A helix-borne tyrosine, with alanines and arginines nearby, marks the site considered here on ribosomal RNA large subunit methyltransferase E from a Deltaproteobacteria bacterium. The binder is a nanobody.

Target: MRDRRRDPYHRLARAEGFRARSAYKLAELDRRFGLLGRGDYVVELGAAPGGWLQIVLERVGPQGRAVGVDLTPITPLAAPNLYLLEADVREAATAQAILDHLGRHADVVLSDLAPKLTGVRARDETRSAALVETTLDLLPTLLRPGGRLLTKVFMGTDYEALLARLRRNFTEVKTTRAAATRPGSAELYAACIGHRYETGGSRKPSR

Starting nanobody: QVQLQESGGGLVQAGGSLRLSCAASGNTSSLNLMGWYRQAPGKEREFVAAIIDIGFTFYADSVKGRFTISRDNAKNTVYLQMNSLKPEDTAVYYCASLDTDYWGQGTQVTVSS

The two are predicted to dock like this:
Amino acid sequence: MRDRRRDPYHRLARAEGFRARSAYKLAELDRRFGLLGRGDYVVELGAAPGGWLQIVLERVGPQGRAVGVDLTPITPLAAPNLYLLEADVREAATAQAILDHLGRHADVVLSDLAPKLTGVRARDETRSAALVETTLDLLPTLLRPGGRLLTKVFMGTDYEALLARLRRNFTEVKTTRAAATRPGSAELYAACIGHRYETGGSRKPSR
Amino acid sequence: QVQLQESGGGLVQAGGSLRLSCAASGNTSSLNLMGWYRQAPGKEREFVAAIIDIGFTFYADSVKGRFTISRDNAKNTVYLQMNSLKPEDTAVYYCASLDTDYWGQGTQVTVSS
């Protein structure tokens, strides 16, 4: 009988090892899609424990700026151009607090938001889609026209509708699995380029 | 196939230093996320430090400021410099490739009080 509790990957889900794996994911995704550039102003939604922020700070350099937001404390990094908010992205005041720290609309929004998984596939899919919808609802406030989004998405019943919404809001949308994704995971990332502000509310398309 | 071989363990007095090495051989082109873990008797294996191929490093809170991870890509070798060692650091230390699930056999570090 195989004992899955002795699996080294199970142990890697904890603490600082998880942060290193998370940072590697972003570094690899940015290499593929060119999401982050020098001088960019970046927001990360779901930033704790802070693995992505190290990569962001290196990529944007001292002339850029980063704001990390999470419900839980984010591991501090010593950088004069980094701001950390312990806040709920669903609250109305949170978007304004992000803008106050940025001083302008972001060039890039990064979202690694995920629900606590219940193990019930349909419920977990619905919760995951709702988090991506929350991110999309914030973009008119947070992301400049022409800006970029990287967001975690999950395969499931809402996936195609979610992709359709992304394609209405961005000129280019690509999906991929990140490096070191576990077999059987429904986790994907959508890299979205060319933010438009236009949403599904427009009834009259122009040519 | 990748093989990872640790070295540099041993017995040291509290406050002392040790330098661990992890030499990788075989198909090393996929070794982008390397790290160190440790396991004390009767305890679960725990994270110590990691380094990605572009030089970013990560540390457990218990070792920050005392331990330094580094790598020499030309030699396919990862190092763990351990300073200000404490008896609580006593464990078998394992080198790992965290993105490919290859592990070394471990090296014993014993810190006497």
């Amino acid at each position: 009988m195989r004992d899955r509790r002795r699996d080294p990957y199970h142990r890697l889900a904890r603490a600082e090892g998880f942060r290193a794996r998370s940072a590697y994911k972003l570094a690899e995704l940015d290499r593929r899609f060119g999401l982050l550039g020098r001088g960019d102003y970046v927001v990360e939604l779901g930033a704790a424990p802070g693995g992505w922020l190290q990569i962001v700070l290196e990529r944007v350099g001292p002339q850029g700026r980063a704001v990390g937001v999470d419900l839980t404390p984010i591991t501090p990094l010593a950088a004069p151009n980094l701001y950390l908010l312990e806040a709920d992205v669903r609250e109305a005041a949170t978007a304004q607090a992000i803008l106050d720290h940025l001083g302008r609309h972001a060039d890039v929004v990064l979202s690694d938001l995920a629900p606590k998984l219940t193990g019930v596939r349909a419920r977990d899919e619905t919760r995951s889609a709702a988090l991506v919808e929350t991110t999309l609802d914030l973009l008119p406030t947070l992301l400049r026209p022409g800006g970029r989004l990287l967001t975690k998405v999950f395969m499931g019943t809402d996936y195609e509708a979610l992709l359709a919404r992304l394609r209405r809001n961005f000129t280019e949308v690509k999906t991929t699995r990140a490096a070191a994704t576990r077999p059987g995971s429904a986790e994907l990332y959508a890299a979205c380029i060319g933010h438009r502000y236009e949403t599904g509310g427009s009834r009259k398309p122009s040519r | 196939q990748v093989q990872l071989q640790e070295s540099g363990g041993g017995l040291v007095q509290a406050g002392g230093s040790l330098r661990l090495s992890c030499a990788a051989s075989g198909n090393t082109s996929s070794l982008n996320l390397m790290g160190w873990y440790r396991q004390a008797p009767g305890k679960e294996r725990e994270f110590v430090a990691a380094i990605i191929d572009i030089g970013f490093t990560f540390y457990a809170d218990s070792v920050k400021g005392r331990f330094t991870i580094s790598r020499d890509n030309a030699k396919n070798t990862v190092y763990l410099q351990m300073n200000s060692l404490k008896p609580e650091d006593t464990a078998v230390y394992y080198c790992a490739s965290l993105d490919t699930d290859y592990w070394g056999q471990g090296t014993q570090v014993t810190v006497s009080s």

Every structure and binding effect here comes from a prediction model, not from measurement. Numbering is sequential along each chain. Each variant mutates the incumbent, the best nanobody so far.

## Variant 1

Problem: The starting nanobody has no reliably modelled position on the target. Does N32I, in CDR1, help?

Solution: Predicted binding is weaker, so the starting design stays. Placement remains uncertain, leaving no contacts to explain why.

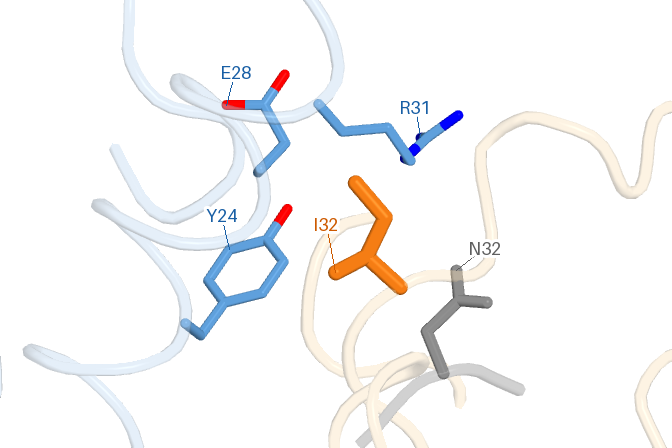
N32I near target Tyr24, Glu28 and Arg31, with the old side chain gray, the new orange and target residues blue. In every panel, a dashed line is a polar contact in that particular model; a bond that most other predictions lack is treated as absent in the text.

## Variant 2

Problem: Neither Tyr59 in CDR2 nor Asp101 in CDR3 has dependable contacts. What does Y59K/D101S do?

Solution: It scores below the incumbent and is dropped. The more positively charged nanobody is still unplaced, and neither mutation can be judged alone.

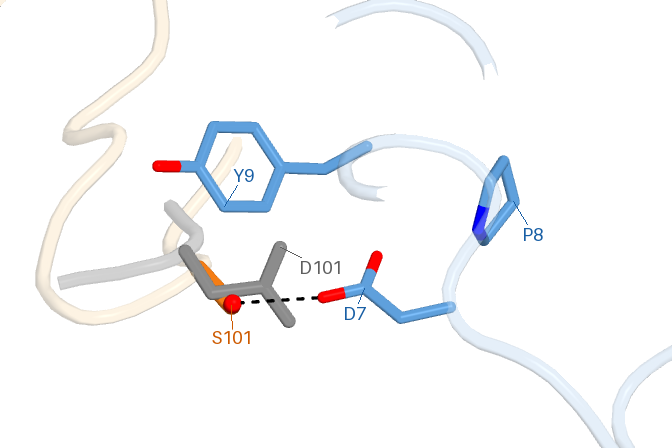
D101S beside target Asp7, Pro8 and Tyr9.

## Variant 3

Problem: How does L33M fare, replacing a CDR1 leucine whose partners are unknown?

Solution: The predicted effect is negative, and leucine stays. Neither model is certain enough to suggest a cause.

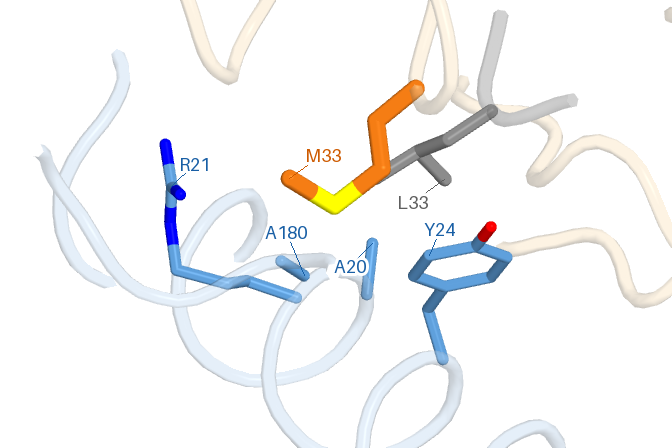
L33M with target Ala20, Arg21 and Tyr24.

## Variant 4

Problem: Phe56 in CDR2 also lacks established contacts. What follows from F56I?

Solution: Predicted binding is stronger, making this the incumbent. A credible pose appears, with Ile56 against target Ile55 and Glu58. A compact aliphatic group probably fits this helix surface better than an aromatic ring.

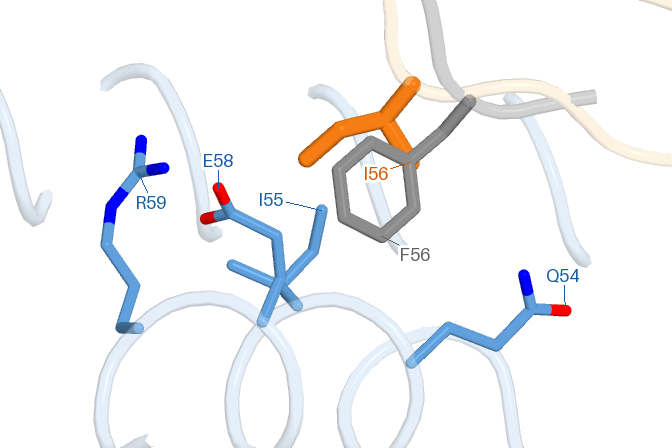
F56I facing target Gln54, Ile55, Glu58 and Arg59.

## Variant 5

Problem: Leu98 in CDR3 only grazes target Arg21. What does L98M change?

Solution: It is predicted to improve binding and is kept. The nanobody repositions, and Met98 lies against Arg21, with a backbone hydrogen bond to it. An unbranched, flexible side chain may allow the closer approach.

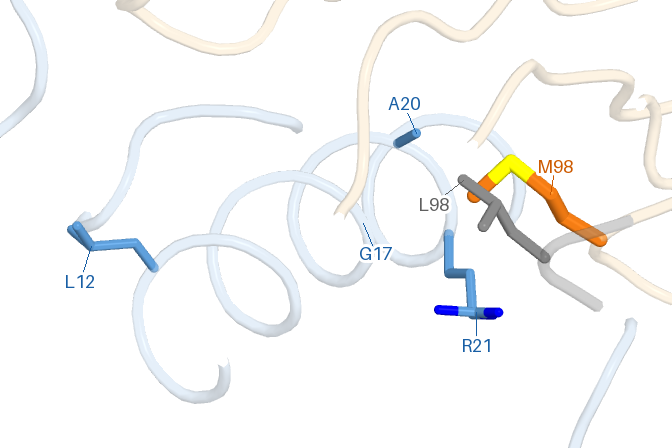
L98M near target Gly17, Ala20 and Arg21.

## Variant 6

Problem: Leu33 now touches target Ala20 and Arg21, while Ile56 meets target Gln54, Ile55 and Glu58. How does L33V/I56F compare?

Solution: The pair scores below the incumbent and is discarded. Both positions keep their partners, and Val33 adds target Tyr24. As the pose moves, binder Asp99 gains packing with target Ala180, but binder Asp53 loses its salt bridge to target Arg31, a possible source of the decline.

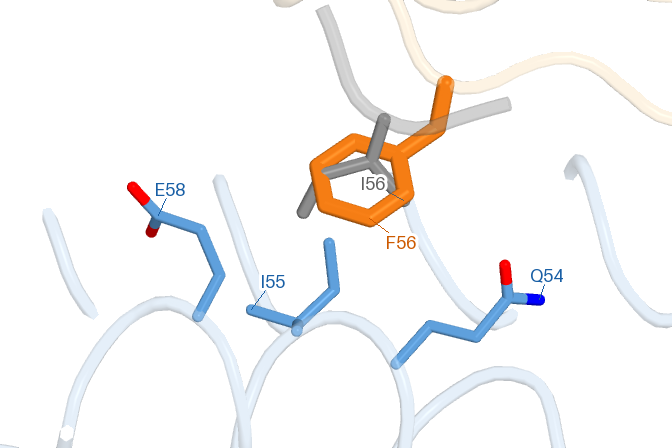
I56F against target Gln54, Ile55 and Glu58.

## Variant 7

Problem: Ala50 in CDR2 makes marginal contact with target Ala20. What happens with A50W?

Solution: Predicted binding is far weaker, so alanine stays. The model no longer places the nanobody reliably, perhaps because the indole has no room.

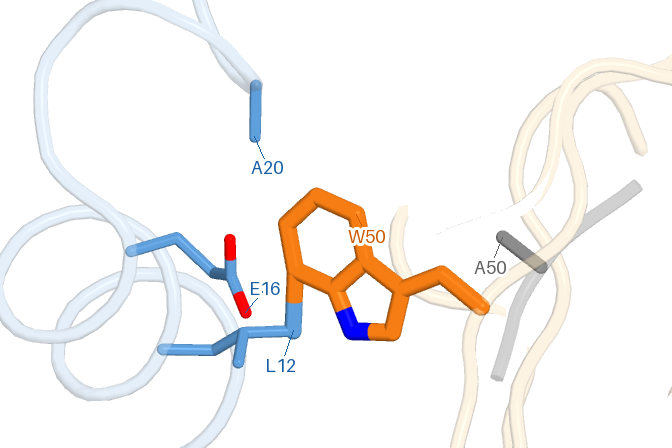
A50W near target Leu12, Glu16 and Ala20.

## Variant 8

Problem: Ile52 in CDR2 rests on target Tyr24. What is the effect of I52V?

Solution: It is predicted to impair binding severely and is rejected. The pose becomes uncertain. Valine, one carbon smaller, may fall short of the tyrosine ring.

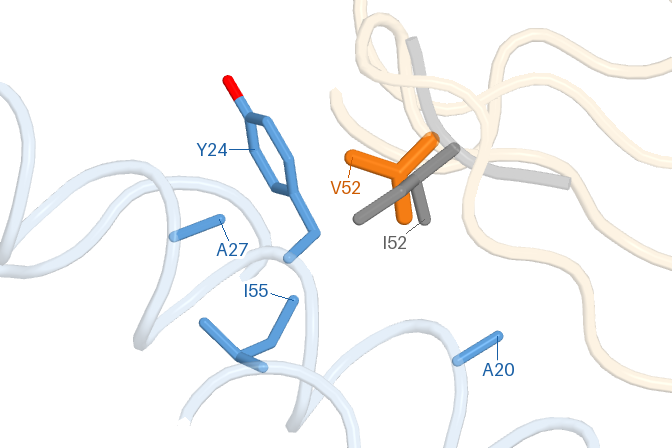
I52V with target Ala20, Tyr24, Ala27 and Ile55.

## Variant 9

Problem: With Leu33 on target Ala20 and Arg21, what does L33V do alone?

Solution: Predicted binding is essentially unchanged, and the incumbent stays. Val33 adds target Tyr24. In the altered pose, binder Tyr37 touches target Ala13 and hydrogen-bonds to its backbone, and binder Glu44 meets target Leu12, but Met98 loses its hold on target Arg21. These changes may cancel, which points to I56F as the liability in variant 6.

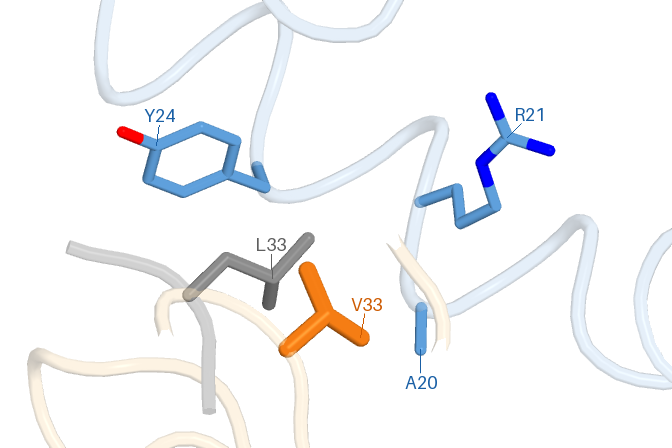
L33V beside target Ala20, Arg21 and Tyr24.

## Variant 10

Problem: Ile56 contacts target Gln54, Ile55 and Glu58. How does I56Y suit this partly polar patch?

Solution: The predicted effect is strongly negative, and isoleucine stays. No dependable pose remains. As with phenylalanine, the ring is probably too bulky, and the hydroxyl offers no apparent rescue.

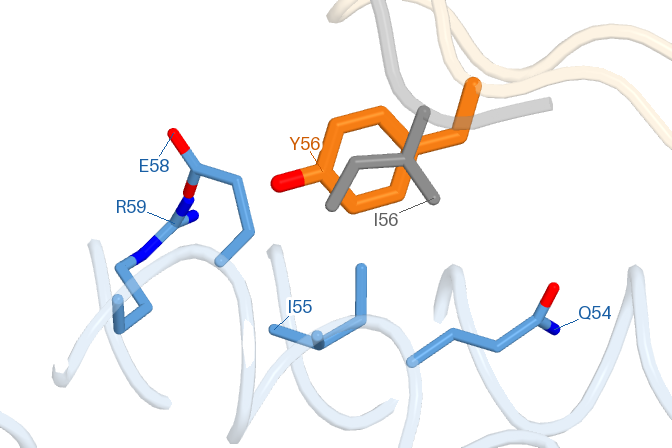
I56Y near target Gln54, Ile55, Glu58 and Arg59.

## Variant 11

Problem: Met98 engages target Arg21 through packing and a backbone hydrogen bond. What comes of M98W?

Solution: It scores far below the incumbent and is set aside. Trp98 touches target Gly17, Ala20 and Arg21, but the nanobody moves and the hydrogen bond disappears. The rigid ring seems to gain neighbors at the expense of fit.

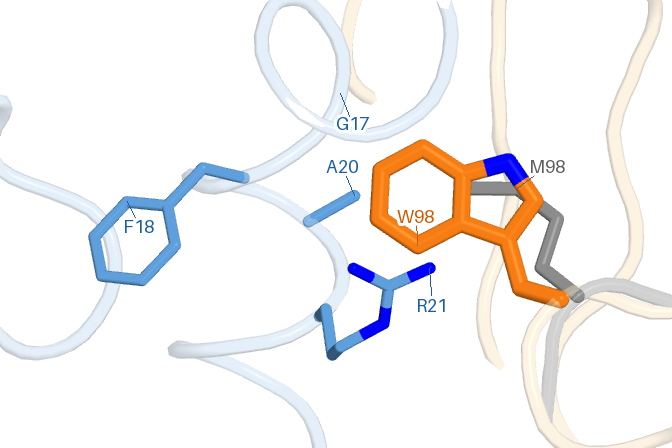
M98W near target Gly17, Ala20 and Arg21, with the old binder overlaid on the new pose.

## Variant 12

Problem: Phe58 in CDR2 sits among target Arg19, Ala20, Ala23 and Gln54. How does F58R perform?

Solution: Predicted binding is much weaker, so phenylalanine remains. The variant has no trustworthy placement. Arginine likely sacrifices nonpolar packing on the alanines while bringing a like charge toward Arg19.

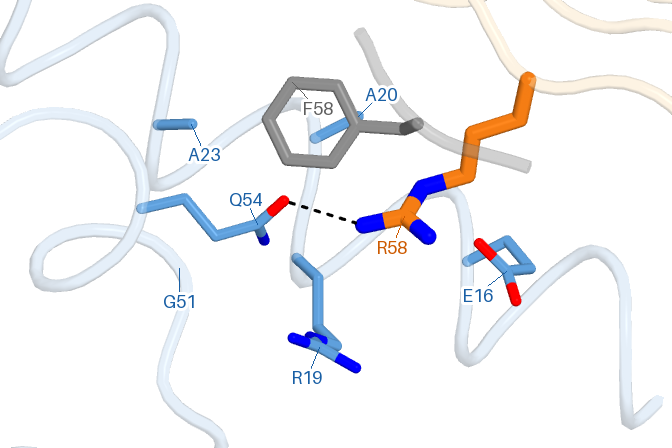
F58R among target Arg19, Ala20, Ala23 and Gln54.

## Variant 13

Problem: Asp99 in CDR3 brushes target Tyr24 and Ala180. Does D99N matter?

Solution: The predicted effect is positive, and the mutation is carried forward. Asn99 only skims Tyr24, so contacts do not explain the gain. Removing a charge may lower the cost of shedding water.

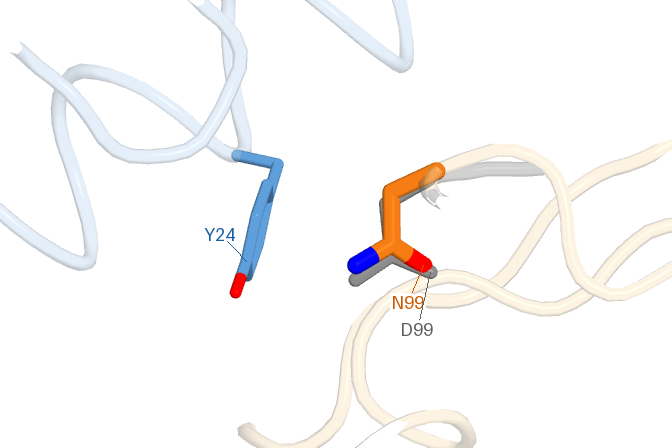
D99N beside target Tyr24, with the old binder overlaid on the new pose.

## Variant 14

Problem: Asn32 touches and hydrogen-bonds to target Tyr24, and Phe58 still meets target Arg19, Ala20, Ala23 and Gln54. What does N32D/F58R yield?

Solution: The pair is predicted to impair binding greatly and is dropped. The pose is again unreliable. F58R was very damaging alone, so little can be inferred about Asp32.

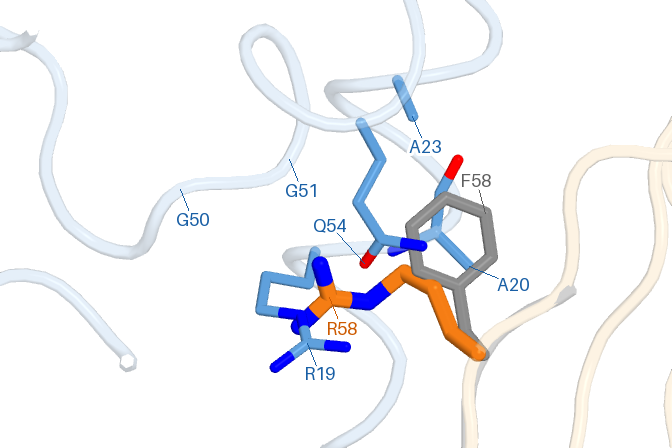
F58R near target Arg19, Ala20, Ala23 and Gln54, with the variant overlaid on the earlier pose.

## Variant 15

Problem: What results from I56P, at the residue spanning target Gln54, Ile55 and Glu58?

Solution: It scores far below the incumbent, which stands. The nanobody shifts, and Pro56 retains only Ile55. Proline reaches less far and may also distort the loop.

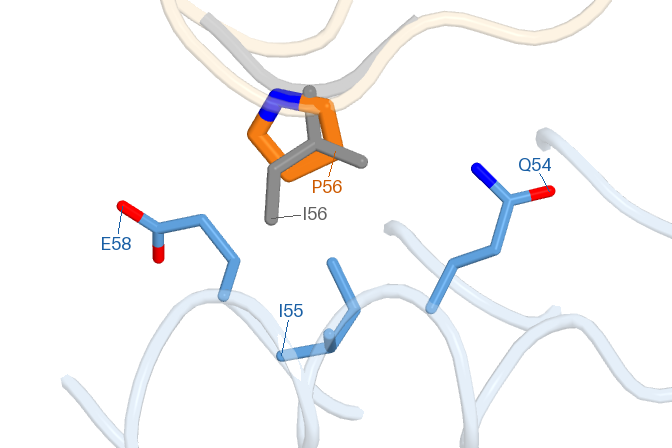
I56P facing target Gln54, Ile55 and Glu58.

## Variant 16

Problem: Asn32 and Ile52 both lie against target Tyr24, the former with a hydrogen bond. How does N32I/I52L fare?

Solution: Predicted binding is stronger, and both mutations are kept. Both new residues contact Tyr24, without that hydrogen bond. The pose adjusts, bringing binder Phe58 onto target Glu16 and binder Ala60 onto target Ala13. Nonpolar packing around the ring may outweigh the lost bond, but neither mutation can take sole credit. N32I alone was unfavorable in the starting design, a different background.

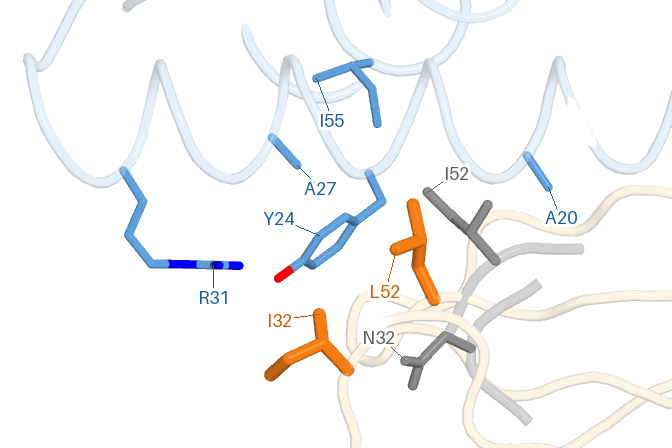
N32I/I52L with target Ala20, Tyr24, Ala27, Arg31 and Ile55.

## What the predictions favor

The best design is variant 16, which carries N32I/I52L/F56I/L98M/D99N. It scores far above the start and has a confidently modelled interface.

Final nanobody: QVQLQESGGGLVQAGGSLRLSCAASGNTSSLILMGWYRQAPGKEREFVAAILDIGITFYADSVKGRFTISRDNAKNTVYLQMNSLKPEDTAVYYCASMNTDYWGQGTQVTVSS

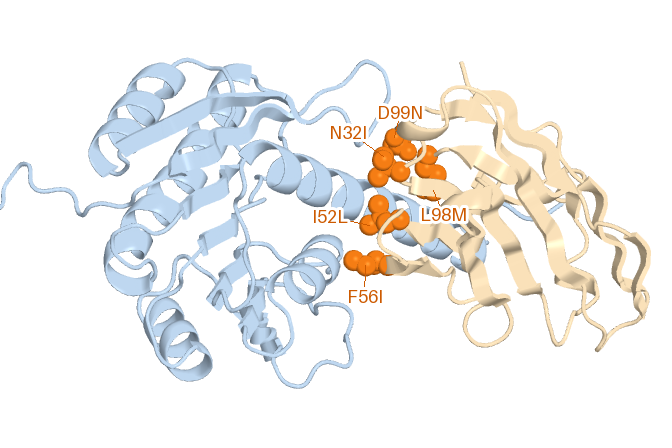
The final complex, with the target pale blue, the binder pale orange and mutated side chains as orange spheres.

The predictions favor mostly nonpolar side chains fitted closely to the target's helices. Binder Ile32, Leu33, Leu52 and a neutral Asn99 surround target Tyr24, and valine is tolerated at 33 in the background tested. Binder position 56 prefers a compact aliphatic group against target Gln54, Ile55 and Glu58, with binder Ile54 also touching Glu58. Position 58 favors phenylalanine over the target's Ala20 and Ala23 patch, and position 98 a flexible methionine along target Arg21. From the framework, Glu44 hydrogen-bonds to target His10, Phe47 covers target Glu16 and Gly17, and Ala60 meets target Ala13.

The predictions argue against tryptophan at binder positions 50 and 98, aromatic rings or proline at 56, shortening 52 to valine, and arginine at 58.